# Mutating a minibinder against an FHA domain-containing protein

The target, an FHA domain-containing protein from a Geminicoccaceae bacterium: MNTLSNRIDPSLEVVVQGGSHDVRLALGADGHRLAKLPFSVGRRLGLSERAIGRPVDLALHDRRPFQLSRCHFAIIRNNDGLAVIDTGSRQGTIVNGTRLGESTGLLRAALRMGENSVIAGGPGSPYRFTVYLRALSSSLRKVSSA

The starting 74-residue minibinder: DSAQAIVNIVTMAEFELQQFQSGRISGRRFRRRIKRLLRRAIAVAPGYPNELRLFEELLAMGEAASLGESDDDD

Structure prediction before any mutation:
Amino acid sequence: MNTLSNRIDPSLEVVVQGGSHDVRLALGADGHRLAKLPFSVGRRLGLSERAIGRPVDLALHDRRPFQLSRCHFAIIRNNDGLAVIDTGSRQGTIVNGTRLGESTGLLRAALRMGENSVIAGGPGSPYRFTVYLRALSSSLRKVSSA
Amino acid sequence: DSAQAIVNIVTMAEFELQQFQSGRISGRRFRRRIKRLLRRAIAVAPGYPNELRLFEELLAMGEAASLGESDDDD
Repeated sequence: MNTLSNRIDPSLEVVVQGGSHDVRLALGADGHRLAKLPFSVGRRLGLSERAIGRPVDLALHDRRPFQLSRCHFAIIRNNDGLAVIDTGSRQGTIVNGTRLGESTGLLRAALRMGENSVIAGGPGSPYRFTVYLRALSSSLRKVSSA
Repeated sequence: DSAQAIVNIVTMAEFELQQFQSGRISGRRFRRRIKRLLRRAIAVAPGYPNELRLFEELLAMGEAASLGESDDDD
């Protein structure tokens, strides 16, 4: 058992699309196909904020009062699939209706095959994402674990 | 409760491990963050020795990696 690879299973396609204006501007209309994990998301730092914290893979603009934290959530490998984790957000993360974060004490939600809804912040947050997981070819996909 | 707390702390450790293995953070930074998580685990969930042993393994990994690194993680 070697160290975990940062590459996504080649039989699996993972696309992150924006569900709101600012996210679509950052990702484009077709979204962002993930090649590597982890994939972290957070707020772009303002000029007066010189982050000592960790950089994120997708940094989005936000305005006061902030919905996005600097390190808000990440997509990680999770056993046979993927999960979203809340990485210390102030406003929480909602995954398929399940609220993650300090207020619930729950930090991880497994992603399912197909469409997954992710909201960075409360239910009214403008930072909405759709994360698609699909097999590239279910009839040709090798069973990586039987 | 302490069961959910340890699950959350292990989840954060898994995130740090994946960042380390992908080259996004140095072994020194990885070790430092794992130490912080271990302190939290001992404080809130000391009754989970299998999970605490995982942290010892992660620290050893970070210590070994950090010996070959400069003081900066860039």

The site combined target strand residues Ala74, Ile76, Arg77, Ile85 and Arg108 with loops bearing Pro38, Arg54, Pro55, Asp57, Thr87 and Leu107. The binder covered it mainly with helix 1 and the following loop. All structures and binding effects here came from prediction, not laboratory measurement.

## Round 1

With Gln4→Asn + Thr11→Glu + Leu17→Ala + Gln19→Asp, predicted binding was much weaker than the starting design's, and no reliable pose emerged. Thr11 had rested against target Ile85 and hydrogen-bonded to Arg108. A carboxylate might be costly beside isoleucine, though any of the mutations could have contributed.

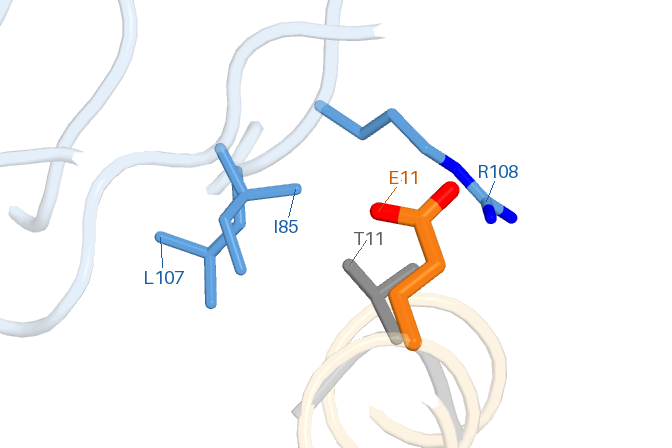
Thr11→Glu overlaid on the parent's pose near Ile85 and Arg108, with the old side chain gray, the new orange and target residues blue. In every panel, a dashed line is a polar contact in that particular model; the text goes by what most predictions agree on, which may be fewer bonds.

## Round 2

The Met12→Phe + Gln19→Tyr + Gln21→Asn + Arg33→Ser variant was predicted to bind less well than the parent, the best design so far. Phe12 added target Thr87, and Tyr19 lay against Pro38, Arg54 and Pro55. Asn21, however, lost glutamine's hydrogen bond to the target's Leu4 backbone, perhaps outweighing those gains.

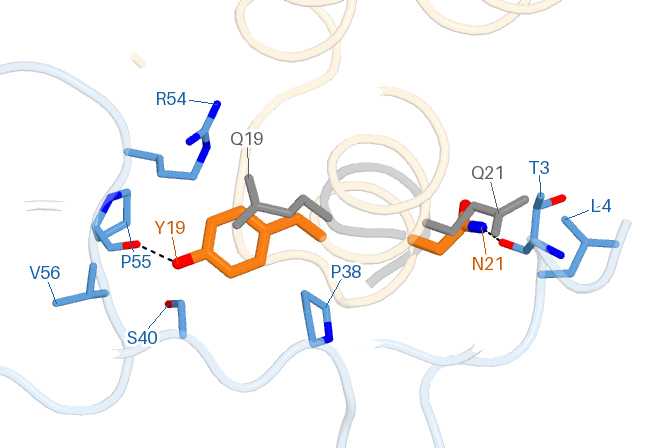
Gln19→Tyr and Gln21→Asn with target Leu4, Pro38, Arg54 and Pro55.

## Round 3

After Glu16→Asp + Arg24→Lys + Arg33→Asn + Leu54→Arg, the modelled grip tightened, and this became the parent. Asp16 and Lys24 preserved salt bridges to target Arg54 and Asp57, respectively. Asn33 removed a positive charge beside target Arg54, plausibly easing repulsion, while Phe15 gained target Ile76. The binder's own position 54 stayed off the interface.

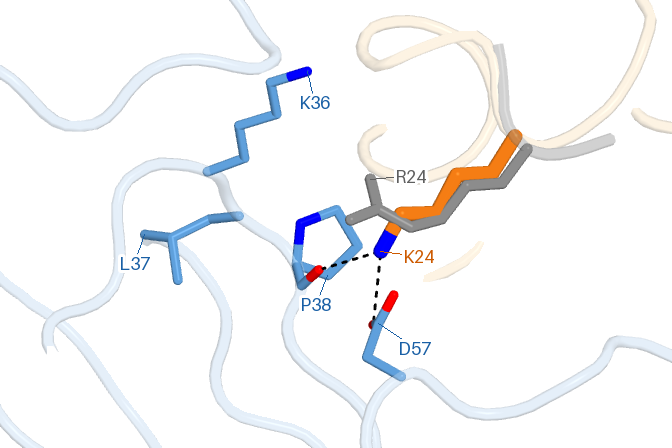
Arg24→Lys with target Leu37, Pro38 and Asp57.

## Round 4

Phe15→His + Gln18→Glu + Lys24→Ile + Asn33→Ser gave a much worse predicted binder, without a dependable pose. Phe15 had sat among target Pro38, Ala74, Ile76, Ile85 and Thr87, a largely nonpolar patch probably ill suited to histidine. Ile24 also could not replace lysine's salt bridge.

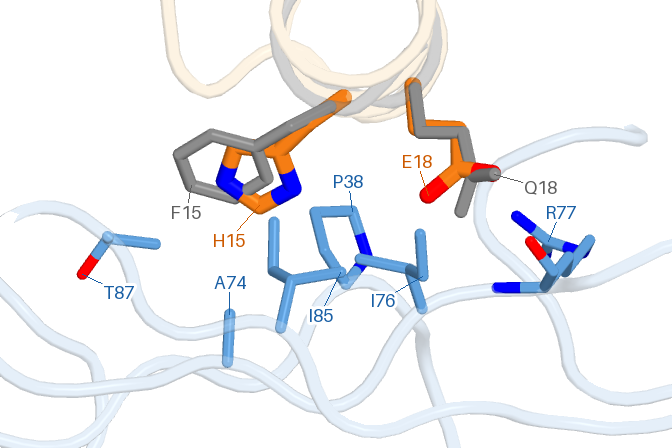
Phe15→His and Gln18→Glu overlaid on the parent's pose near target Pro38, Ile76, Arg77 and Ile85.

## Round 5

Asn8→Asp + Phe15→Met + Ser22→Leu + Lys24→Trp sharply weakened predicted binding and left the pose uncertain. Asn8 had hydrogen-bonded to the target's Gly105 backbone, and Ser22 had touched Asn6. Losing the ring at 15 and the charge at 24 offered equally plausible explanations.

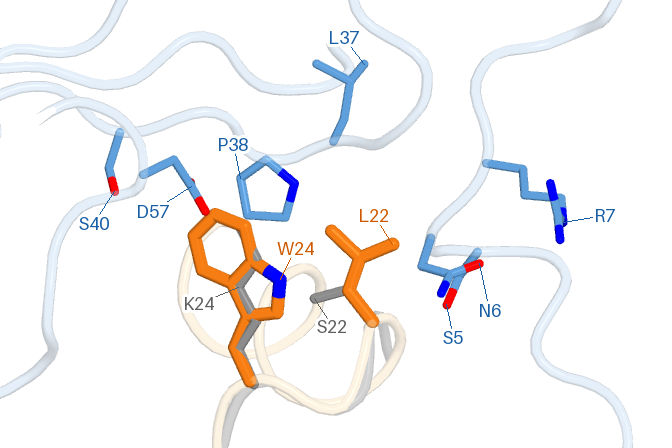
Lys24→Trp and Ser22→Leu overlaid on the parent's pose near target Asn6, Pro38 and Asp57.

## Round 6

The Gln18→Leu + Gln21→Asn variant was expected to bind far less well. Gln18 had contacted target Ile76 and hydrogen-bonded to the Arg77 backbone. Leucine, lacking an amide, kept Pro38 but otherwise met target residues 4–6. Asn21 lost a backbone hydrogen bond to target Ser5, so both mutations gave up a polar contact.

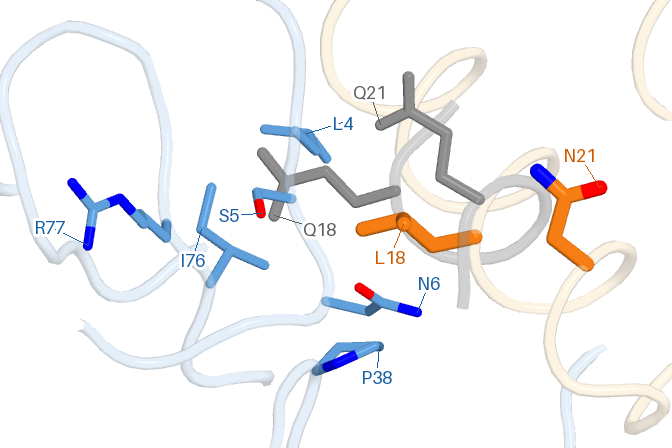
Gln18→Leu and Gln21→Asn with target Ser5, Pro38, Ile76 and Arg77.

## Round 7

After Gln4→Phe + Gln18→Glu + Lys24→Asp + Arg29→Val, the predicted hold was far looser, with no trustworthy placement. Asp24 would put like charge beside target Asp57, and ionized Glu18 cannot donate a hydrogen bond as glutamine can. Either might have mattered.

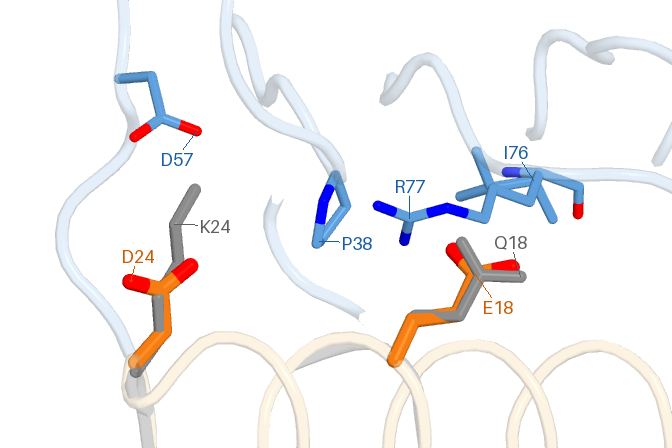
Gln18→Glu and Lys24→Asp overlaid on the parent's pose near target Asp57 and Arg77.

## Round 8

Gln4→Ile + Val7→Glu + Gln18→Val + Ser22→Thr made a poorer predicted binder. Glu7 formed a salt bridge with target Arg108, but Val18 lost Ile76 and Arg77. The pose shifted, separating Thr11 from target Ile85 and Arg108, which suggested that Gln18 helped position the helix.

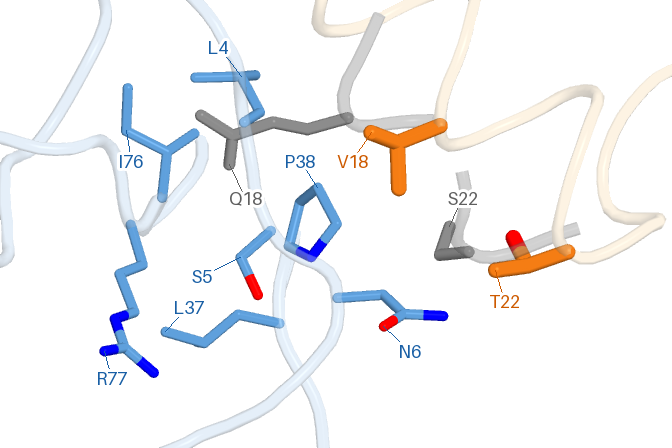
Gln18→Val and Ser22→Thr with target Asn6, Pro38, Ile76 and Arg77.

## Round 9

With Met12→Thr + Gln21→Thr + Ser22→Asn + Ile25→Gln, computed binding fell steeply and no convincing pose remained. Met12 had leaned on target Leu107, which threonine might not reach. Two β-branched threonines could also have destabilized helix 1.

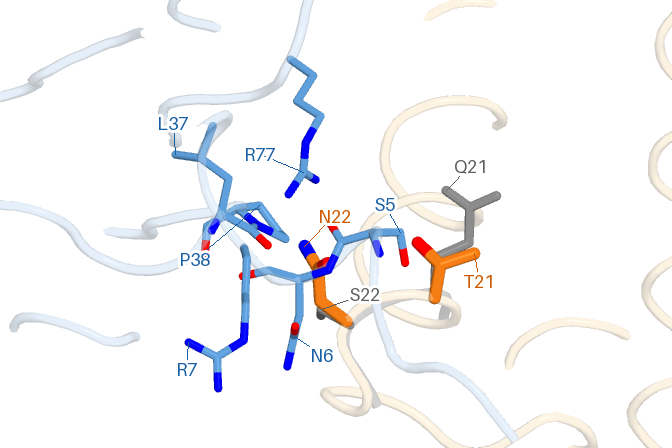
Gln21→Thr and Ser22→Asn overlaid on the parent's pose near target Ser5 and Asn6.

## Round 10

The Gln19→Leu + Arg29→Lys variant was predicted to bind better and became the parent. Gln19 had rested on target Arg54; leucine added Pro38 and Pro55, and Ile25 also reached Pro55. Position 29 had no lasting contact before or after, so nonpolar packing against the proline rings was the likelier cause.

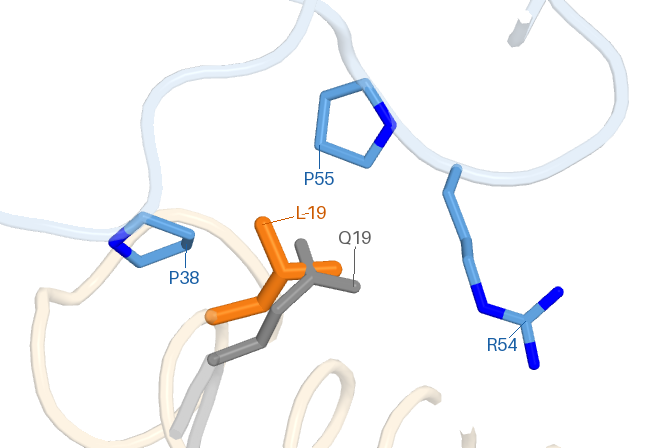
Gln19→Leu with target Pro38, Arg54 and Pro55.

## Round 11

After Met12→Tyr + Leu19→Ile + Arg54→Lys + Met61→Gln, the modelled hold loosened. Tyr12 gained a hydrogen bond to target Glu102, but Asn8 lost its bond to target Gly105, and Ile19 lost Pro38. The larger ring may have disturbed its neighbors. Binder positions 54 and 61 remained off the interface.

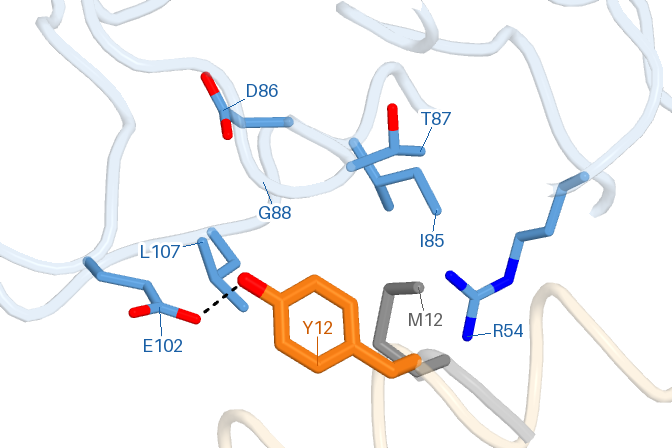
Met12→Tyr with target Thr87, Gly88, Glu102 and Leu107.

## Round 12

Phe15→Val + Leu17→Thr + Leu19→Ile + Lys24→Glu yielded a far weaker predicted binder that could not be placed reliably. Valine was probably too small for Phe15's patch, and Glu24 would repel target Asp57.

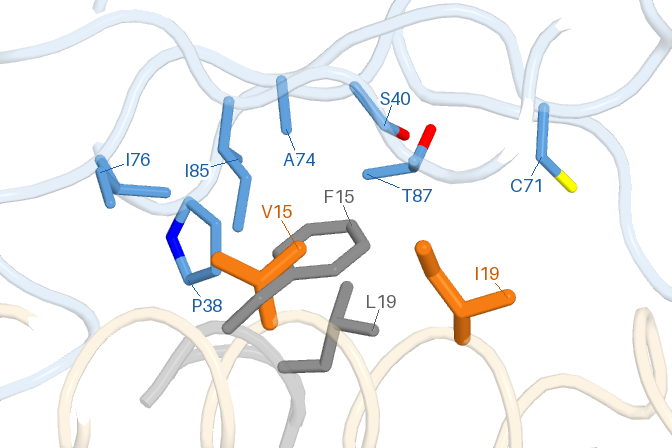
Phe15→Val and Leu19→Ile with target Pro38, Ala74, Ile76 and Ile85.

## Round 13

With Asn8→Arg + Phe15→Leu + Lys24→Pro + Lys29→Phe, predicted binding dropped greatly, again without a credible pose. Proline could not supply lysine's charge for target Asp57, and the contacts of Asn8 and Phe15 were at risk too.

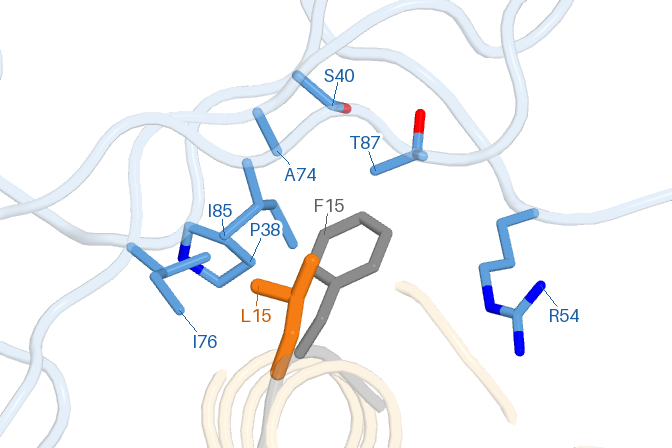
Phe15→Leu overlaid on the parent's pose near target Ala74, Ile76, Ile85 and Thr87.

## Round 14

The Met12→Arg + Met61→Glu variant was expected to bind much less well. Arg12 only grazed target Thr87 and Leu107, where methionine had packed. Target Arg54 lost its contacts with Phe15 and Asp16, possibly repelled by the new arginine. Position 61 made no lasting contact.

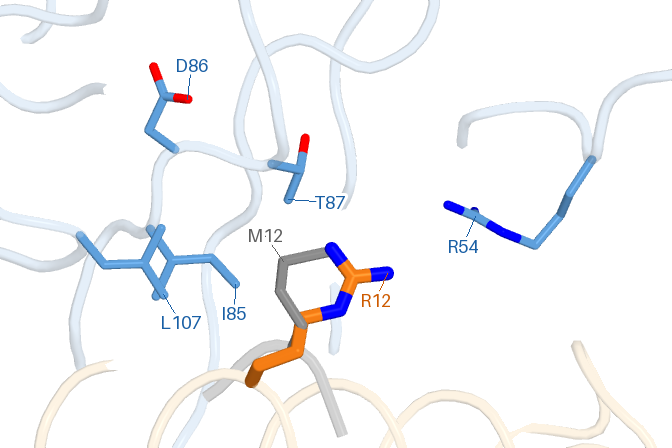
Met12→Arg with target Arg54, Thr87 and Leu107.

## Round 15

After Phe15→Leu + Asp16→Glu + Gln21→His + Asn33→Glu, the predicted grip was weaker. Glu16 kept the salt bridge to target Arg54, but Leu15 retained only Pro38 and Ile85, and both Leu19 and Ile25 left target Pro55. Leucine apparently underfilled the patch, although the surviving pose suggested it was not solely responsible in round 13.

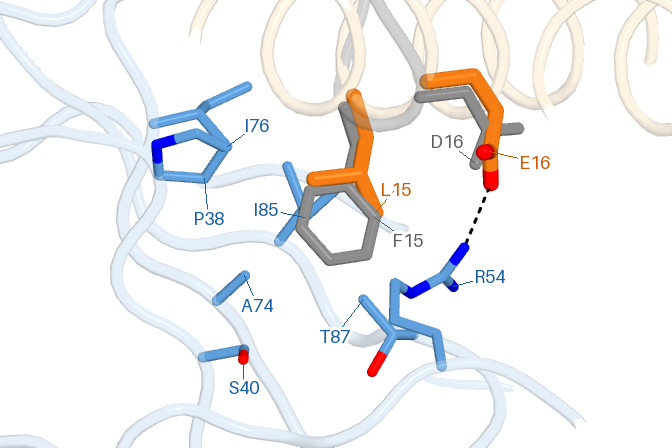
Phe15→Leu and Asp16→Glu with target Pro38, Arg54, Ile76 and Ile85.

## Round 16

Asp1→Ser + Val7→Glu + Arg53→Ala + Ser70→Pro gave a better predicted binder and was carried forward. Glu7, like valine, only brushed target Arg108, and the other sites had no lasting contacts. Glu14 regained its salt bridge to Arg108, but that also happened in round 11, so the contacts did not clearly explain the gain.

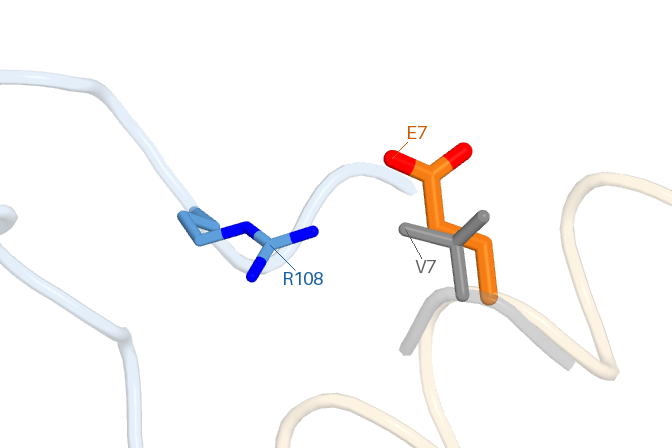
Val7→Glu with target Arg108.

## Round 17

With Glu14→Tyr + Asp16→Asn + Gln18→Arg + Lys24→Arg, predicted binding was far weaker and the pose unresolved. The acids that had paired with target Arg108 and Arg54 were gone, and Arg18 would bring positive charge near target Arg77. Arg24, accommodated in the starting design, seemed the least likely cause.

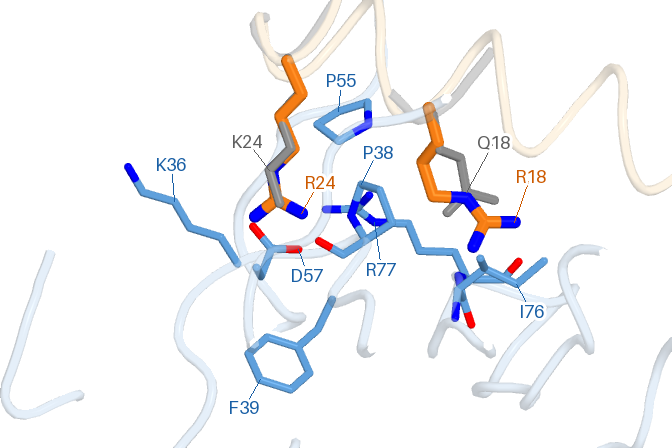
Lys24→Arg and Gln18→Arg overlaid on the parent's pose near target Pro38, Asp57 and Arg77.

## What this target wants from a binder

The best design was that of round 16, which also carried the mutations of rounds 3 and 10. It had a confidently modelled interface and was predicted to bind far better than the start.

Its sequence: SSAQAIENIVTMAEFDLQLFQSGKISGRKFRRNIKRLLRRAIAVAPGYPNELARFEELLAMGEAASLGEPDDDD

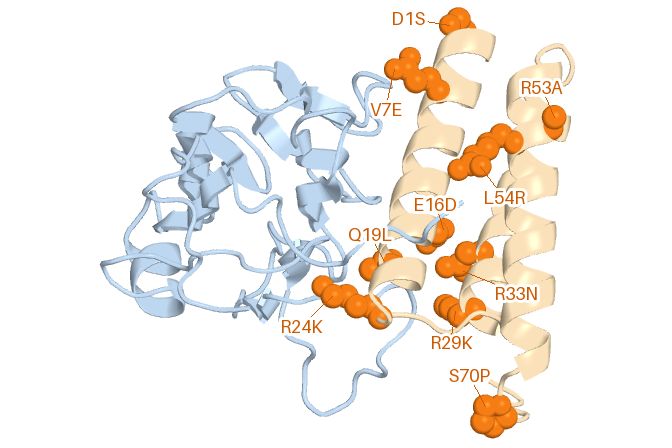
The final complex, with the target pale blue, the binder pale orange and side chains differing from the start as orange spheres.

The predictions favored a nonpolar center on helix 1: Phe15 across the target's Ala74–Ile76–Ile85 patch, flexible Met12 against Thr87 and Leu107, and Leu19 between Pro38 and Pro55, supported by the binder's Ile25. Thr11 covered target Ile85, while the amides of Gln18 and Asn8 bonded to the target backbone at Arg77 and Gly105.

Around that center, they favored complementary charges: acids at binder positions 14 and 16 for target Arg108 and Arg54, and lysine or arginine at 24 for target Asp57. They argued against shrinking Phe15, replacing Gln18 or Met12, removing the positive charge at 24, or placing one near target Arg54. Because mutations always came in groups, each of these preferences remained an inference.